A minibinder for a DUF835 domain, mutation by mutation

We start with a helical minibinder of 63 residues, lying across a strand, helices and a loop of its target, a DUF835 domain-containing protein from Methanocorpusculaceae.

The target: MQAMDRDDGRTQLSVSVATKQRMLSRKKEHQTYDEVLKFLLDTIEVGDDGNEYGVIFLHTIPVDGEMKKLRSPLPLILNIAENGYIQLANTEYSILVSLPTLKEAVDEAQRQFADGLVFFNNPDLHLSPAARERGKHFRDAVVM

The starting binder: DYFELQEKFQSLSPEERKEAVKKFLSENADIFFDDDPSENDFEKLFRFMNRFFSFFIIFIGGR

The two are predicted to dock like this:
Amino acid sequence: MQAMDRDDGRTQLSVSVATKQRMLSRKKEHQTYDEVLKFLLDTIEVGDDGNEYGVIFLHTIPVDGEMKKLRSPLPLILNIAENGYIQLANTEYSILVSLPTLKEAVDEAQRQFADGLVFFNNPDLHLSPAARERGKHFRDAVVM
Amino acid sequence: DYFELQEKFQSLSPEERKEAVKKFLSENADIFFDDDPSENDFEKLFRFMNRFFSFFIIFIGGR
Repeated sequence: MQAMDRDDGRTQLSVSVATKQRMLSRKKEHQTYDEVLKFLLDTIEVGDDGNEYGVIFLHTIPVDGEMKKLRSPLPLILNIAENGYIQLANTEYSILVSLPTLKEAVDEAQRQFADGLVFFNNPDLHLSPAARERGKHFRDAVVM
Repeated sequence: DYFELQEKFQSLSPEERKEAVKKFLSENADIFFDDDPSENDFEKLFRFMNRFFSFFIIFIGGR
């Protein structure tokens, strides 16, 4: 058992090396570890009605076997369901994912984006003007 | 909530889900295609909707 801090309400946490490295990768030079954790927890706990909400960002998507960069990081609303499944949503690009792990959910969100990009930009389809505009919406999000 | 709607559709049998998609496409083809869609157009859209169910869910949930 590790020693506890005194009156300032500080304590010690045991975390894996990998988890600590992930925290350090997000820590700004002027932040303490406590400030990074508070920010992350506050972001998750901003939801109402007891729901846990967060935001994660997609930076790349798979196009023709290559990972292409998005012009701006795409925000996905993160919710953790009662059964522990990770839910990710972005209605602008019709992303709606519910899967057991974050990695699976992120991979699926990337695939859903790519599927929309491919479909609405398929030159062999007789798409309506509205569908073609949606295709442009997808293309404009990708750096090429 | 789109996730509640998604769960509702996922509780349907595979056949029931496919029939719901077919009905949606037959009623809403003009949203996706110009005035003379081919069989290939419908096959691609049907395959897309079955694979990318979130688009279907978000569209019907927004009505």

The binder's first and fourth helices meet the target's strand around Leu96. Its third helix rests against the target helix carrying Asp115, Phe119 and Phe120, while binder residues 31 to 34 run alongside the target's loop at His126 to Ser128. Every structure and outcome here comes from computation, and no affinity has been measured. Each design is made from the best so far, which we call the template.

With I58L, the binder is predicted to grip the target about the same. In the fourth helix, leucine keeps isoleucine's contacts with the target's Thr91, Ser94 and Leu96 and adds Ile95, while binder Tyr2 loses Thr91. These similar hydrophobic side chains seem interchangeable, and the template stands.

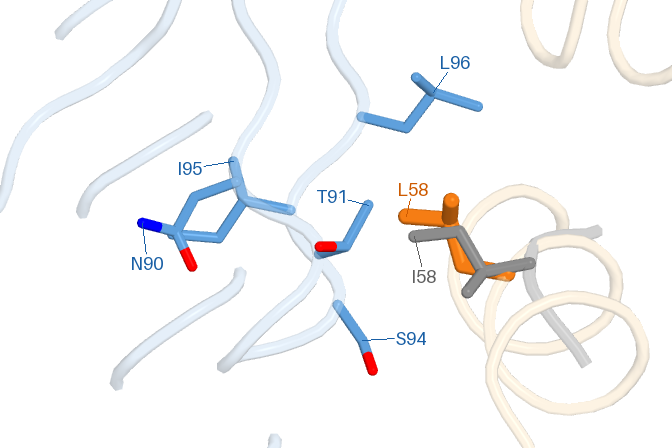
I58L near the target's Thr91, Ser94, Ile95 and Leu96, with the old side chain gray, the new one orange and target residues blue. Throughout, dashed lines are the polar contacts of just the one model drawn; the description keeps to bonds found in a majority of the models.

The F32M variant shows unchanged predicted binding. Methionine, in the second helix, preserves the contact with target Phe120 and the backbone pairing with Ser128, and also reaches Phe119. A flexible nonpolar chain can apparently replace the ring, but we keep Phe32.

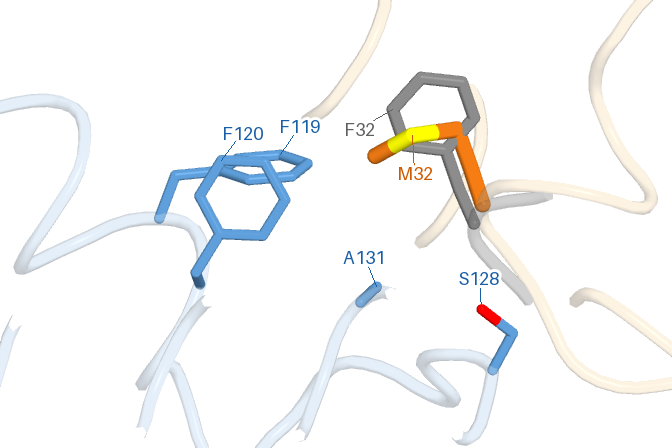
F32M beside the target's Phe119, Phe120 and Ser128.

Judged against the template, I31G+N40R+R51K has a looser predicted hold. It cannot be placed reliably, so we have only the old contacts. Binder Ile31 bonds through its backbone to target Ser128, Asn40 grazes Asp124 and Leu125, and Arg51 forms a salt bridge with Asp115. Glycine may loosen the second helix, but the three mutations cannot be separated.

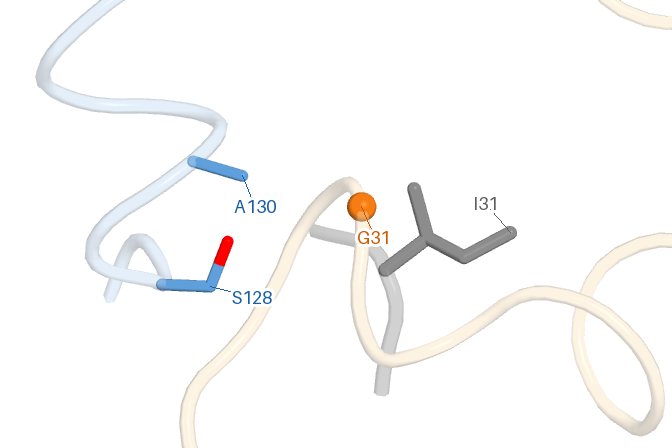
I31G near the target's Ser128 and Ala130.

The F33Y+L45E+F48Y variant loses much of its predicted affinity, and its position is uncertain. In the template, Phe33 touches target Leu127, Leu45 meets Phe119, and Phe48 covers Asp115, Gly116, Phe119 and Phe120. Bringing a charge and hydroxyls to these largely oily contacts probably costs water bonds that the target cannot replace.

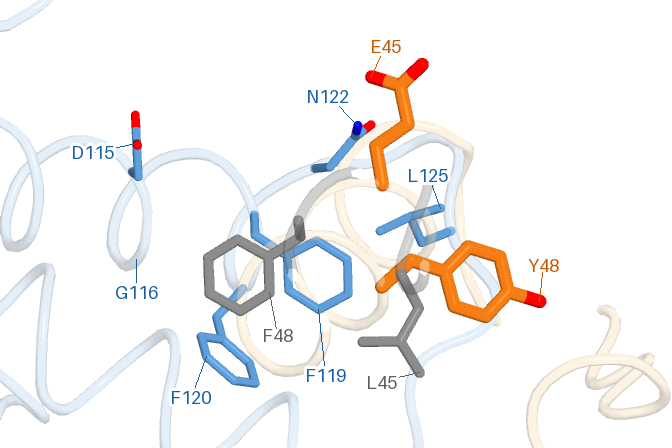
F48Y and L45E, laid onto the earlier design's pose, by the target's Asp115, Phe119 and Phe120.

With D34W+R51H+I58N, the modelled grip is worse, again without a dependable pose. The mutations remove the acid paired with target Arg132, the arginine paired with Asp115, and a hydrophobic partner for Leu96. Any of these could be responsible.

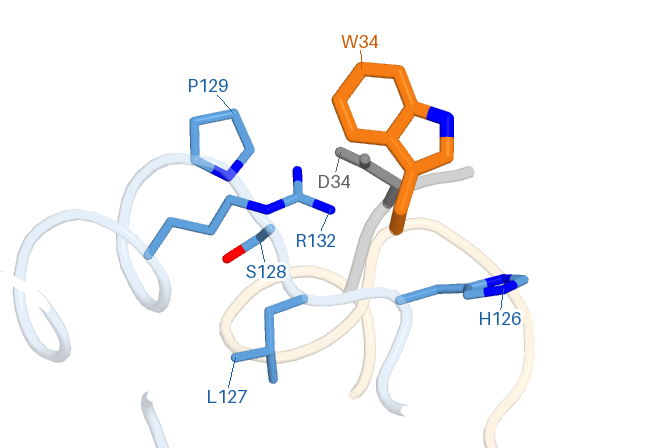
D34W beside the target's His126, Ser128 and Arg132.

The I31T variant shows essentially unchanged predicted binding. Binder residue 31 reaches target Ser128 through its backbone, and threonine keeps that hydrogen bond, which probably explains the tolerance. We still have our original template.

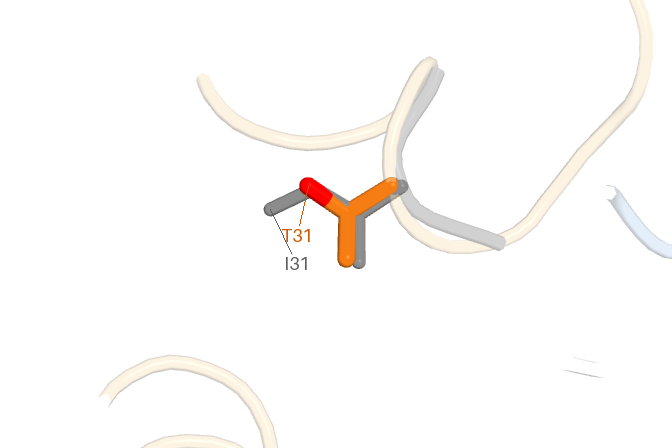
I31T, with no target residue close enough to be drawn.

Against that template, F33L has a far firmer predicted hold. Phenylalanine in this binder loop leans on target Leu127, whereas leucine only brushes His126, Leu127 and Ser128. Binder Asp34 gains contact with His126, and Arg51 no longer sits close to the like charge of target Arg111. Perhaps the smaller side chain lets the loop settle, though the contacts hardly explain so large a gain. This becomes the template.

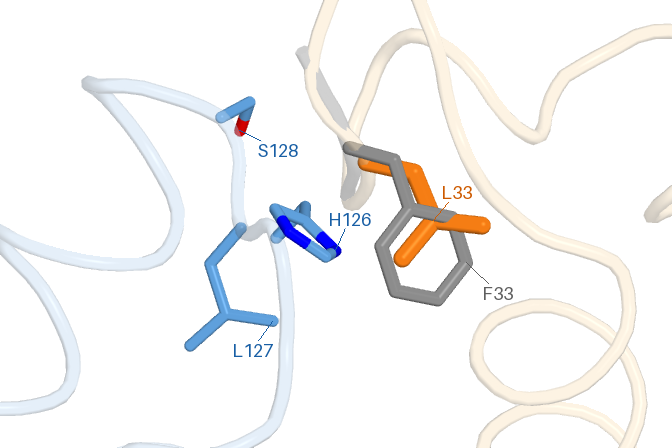
F33L alongside the target's His126, Leu127 and Ser128.

The Q6M+F52L+I57E variant loses predicted affinity. Met6 spreads over the target's Leu96 to Ser98 but cannot make glutamine's hydrogen bond to the Leu96 backbone. Leu52 retains Gln112 and Asp115, while Glu57 gives up isoleucine's contact with Leu96, and binder Ser54 loses its bond to Gln112. Poorer coverage of Leu96 is one plausible cause.

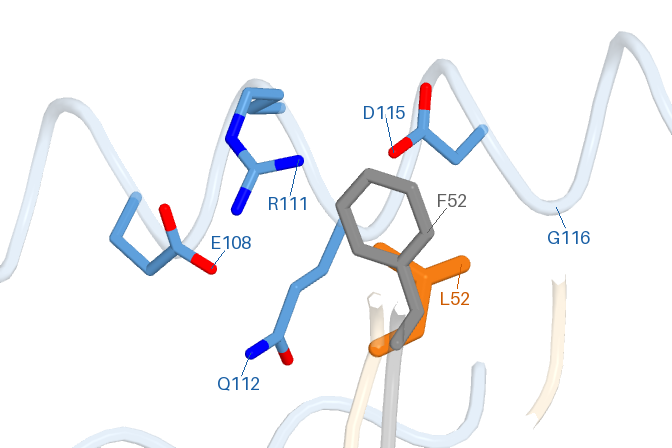
F52L near the target's Arg111, Gln112 and Asp115.

With D41E, the binder is expected to grip far worse, and no reliable pose emerges. Asp41, in the third helix, hydrogen-bonds to both the backbone and side chain of target His126. Glutamate has the same charge but is one carbon longer, which suggests that these bonds need an exact reach.

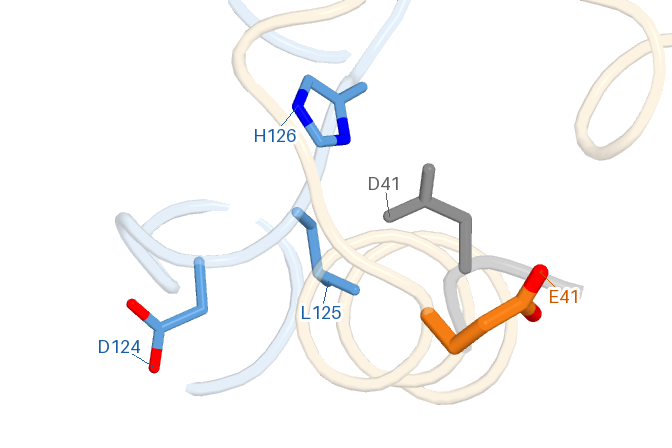
D41E, laid onto the earlier design's pose, by the target's Asp124, Leu125 and His126.

The F32Y variant shows poorer predicted binding. Tyrosine still meets target Phe120 and pairs its backbone with Ser128, so the contacts do not explain the drop. Its hydroxyl may be unwelcome in a spot that accepts phenylalanine and methionine.

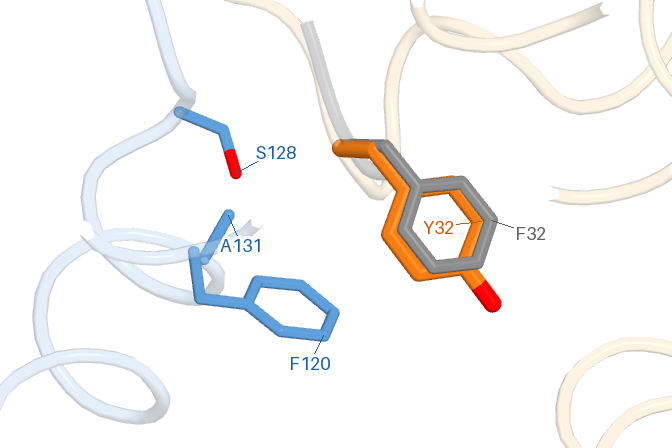
F32Y beside the target's Phe120, Ser128 and Ala131.

Compared with the template, F32H has a far looser predicted hold, and its placement is uncertain. Histidine offers a smaller, polar ring where phenylalanine meets target Phe120. Together with the methionine and tyrosine results, this suggests that the site prefers a nonpolar side chain.

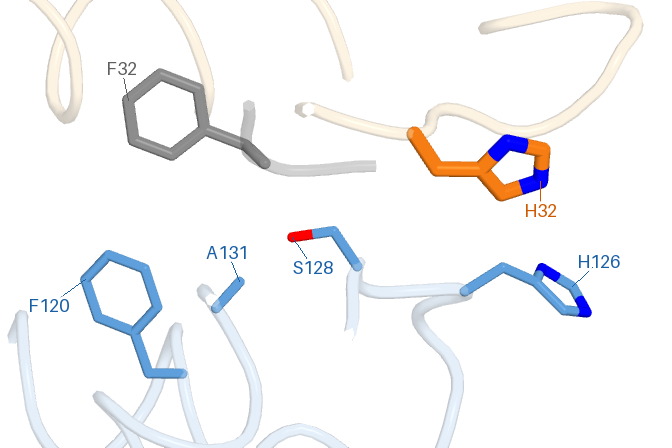
F32H, laid onto the earlier design's pose, near the target's Phe120, His126 and Ser128.

The I58Y variant gains predicted affinity. Tyrosine keeps the contacts with target Thr91, Ser94 and Leu96, reaches Ile95, and hydrogen-bonds to the Ile95 backbone. Leucine also reaches Ile95 without any gain, so the likely difference is the hydrogen bond, perhaps helped by the broader ring. We carry Tyr58 forward alongside Leu33.

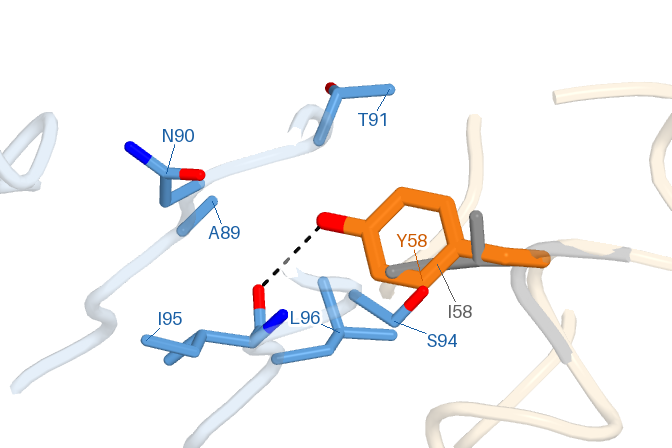
I58Y against the target's Thr91, Ser94, Ile95 and Leu96.

With D34E+F52N+S54Q, the binder is predicted to grip better. Glu34 preserves the backbone pairing with target His126 and the salt bridge to Arg132. Asn52 replaces a ring lying against Ser94, Gln112 and Gly116 with an amide that hydrogen-bonds to Arg111 and Asp115. Gln54 keeps serine's bonds to Ser94 and Gln112 and now also rests against Gln112. Polar partners seem to suit this polar patch, though no single mutation can take the credit. All three enter the template.

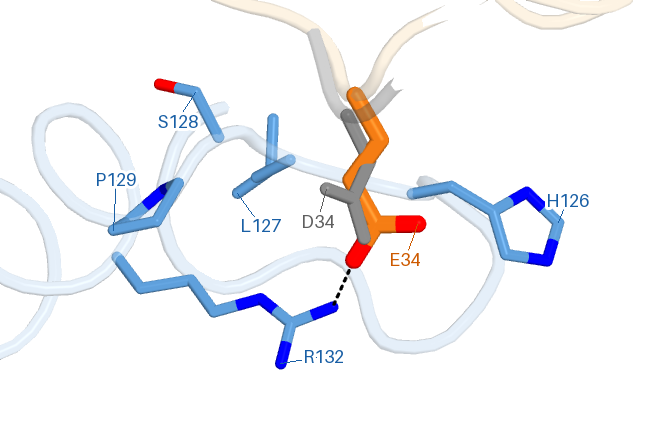
D34E beside the target's His126, Ser128 and Arg132.

The Y2F+E34A+Q54Y variant shows far poorer predicted binding. Phe2, in the first helix, still touches target Leu96. Ala34 keeps the backbone pairing but loses the salt bridge to Arg132, and Tyr54 stays against Leu96 and Gln112 without glutamine's hydrogen bonds. The lost polar bonds are the likely cost, and the template is unchanged.

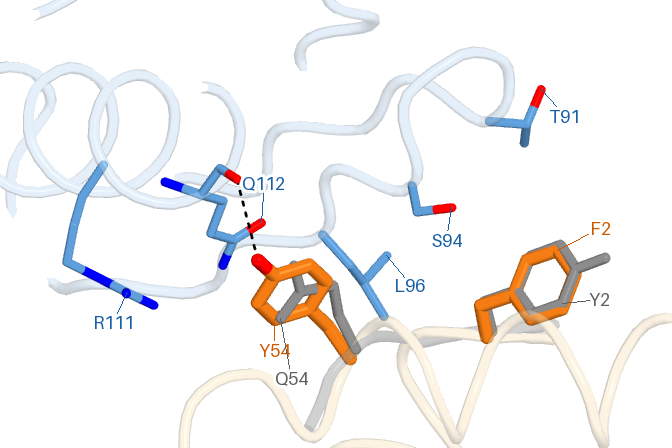
Q54Y and Y2F near the target's Ser94, Leu96 and Gln112.

Judged against the template, Y2R+F32L+F48H has a far looser predicted hold. Arg2 still meets target Leu96, and Leu32 retains Phe120 and Ser128. His48 keeps Asp115 and Phe119 but loses Gly116 and Phe120, and binder Gln54 loses its bond to Gln112. A smaller, polar ring plausibly covers this aromatic patch poorly, although the other mutations may contribute.

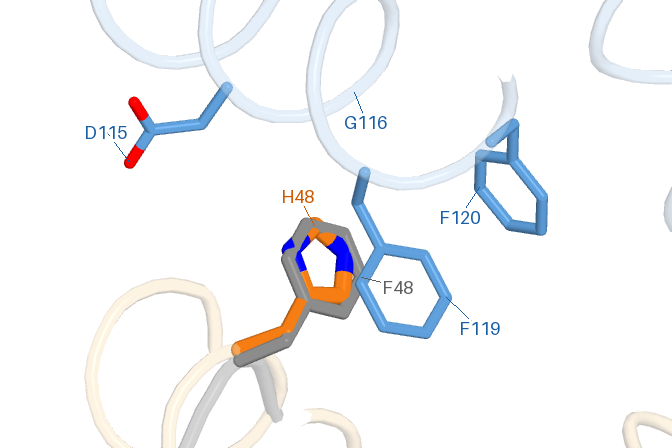
F48H facing the target's Asp115, Gly116, Phe119 and Phe120.

The Q54N+F55Y+Y58R variant loses predicted affinity. The shorter Asn54 keeps its hydrogen bonds but no longer reaches target Leu96, and Tyr55 retains Ser94 and Phe120. Arg58 only skims Thr91 and Ser94, giving up Leu96 and the bond to Ile95. The fourth helix's reduced contact with the strand probably accounts for the drop.

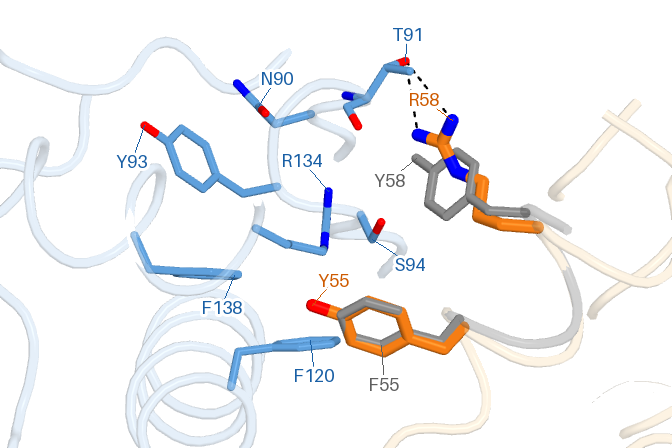
F55Y and Y58R near the target's Thr91, Ser94, Phe120 and Arg134.

The best design therefore carries F33L+D34E+F52N+S54Q+I58Y. Its interface is modelled with confidence, and it is predicted to bind far better than the start.

Its sequence: DYFELQEKFQSLSPEERKEAVKKFLSENADIFLEDDPSENDFEKLFRFMNRNFQFFIYFIGGR

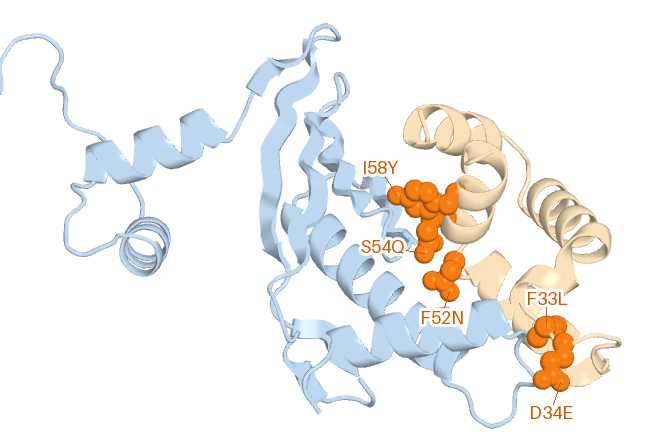
The final complex, with the target pale blue, the binder pale orange and the side chains that differ from the start as orange spheres.

So what does this target want? Against its Phe119 and Phe120, the predictions favor nonpolar binder side chains: phenylalanine at 32, where methionine also serves, with Leu45, Phe48 and Phe55 retained. Along its strand, they favor keeping Leu96 covered by binder residues 2, 3, 6, 54, 57 and 58, with tyrosine at 58 bonding to the Ile95 backbone.

At the target's His126 loop, the predictions favor the short Asp41, leucine over phenylalanine at 33, and an acid at 34 facing Arg132. Near Arg111, Gln112 and Asp115, they favor Arg51 with the amides Asn52 and Gln54, although the evidence at 34 and in this polar patch comes only from combined mutations.

The clearest things to avoid are a longer acid at 41 and polar rings at 32. With less certainty, the predictions also discourage polar rings at 48, charges at 45, 57 or 58, and giving up the salt bridge at 34 or the hydrogen bonds at 54.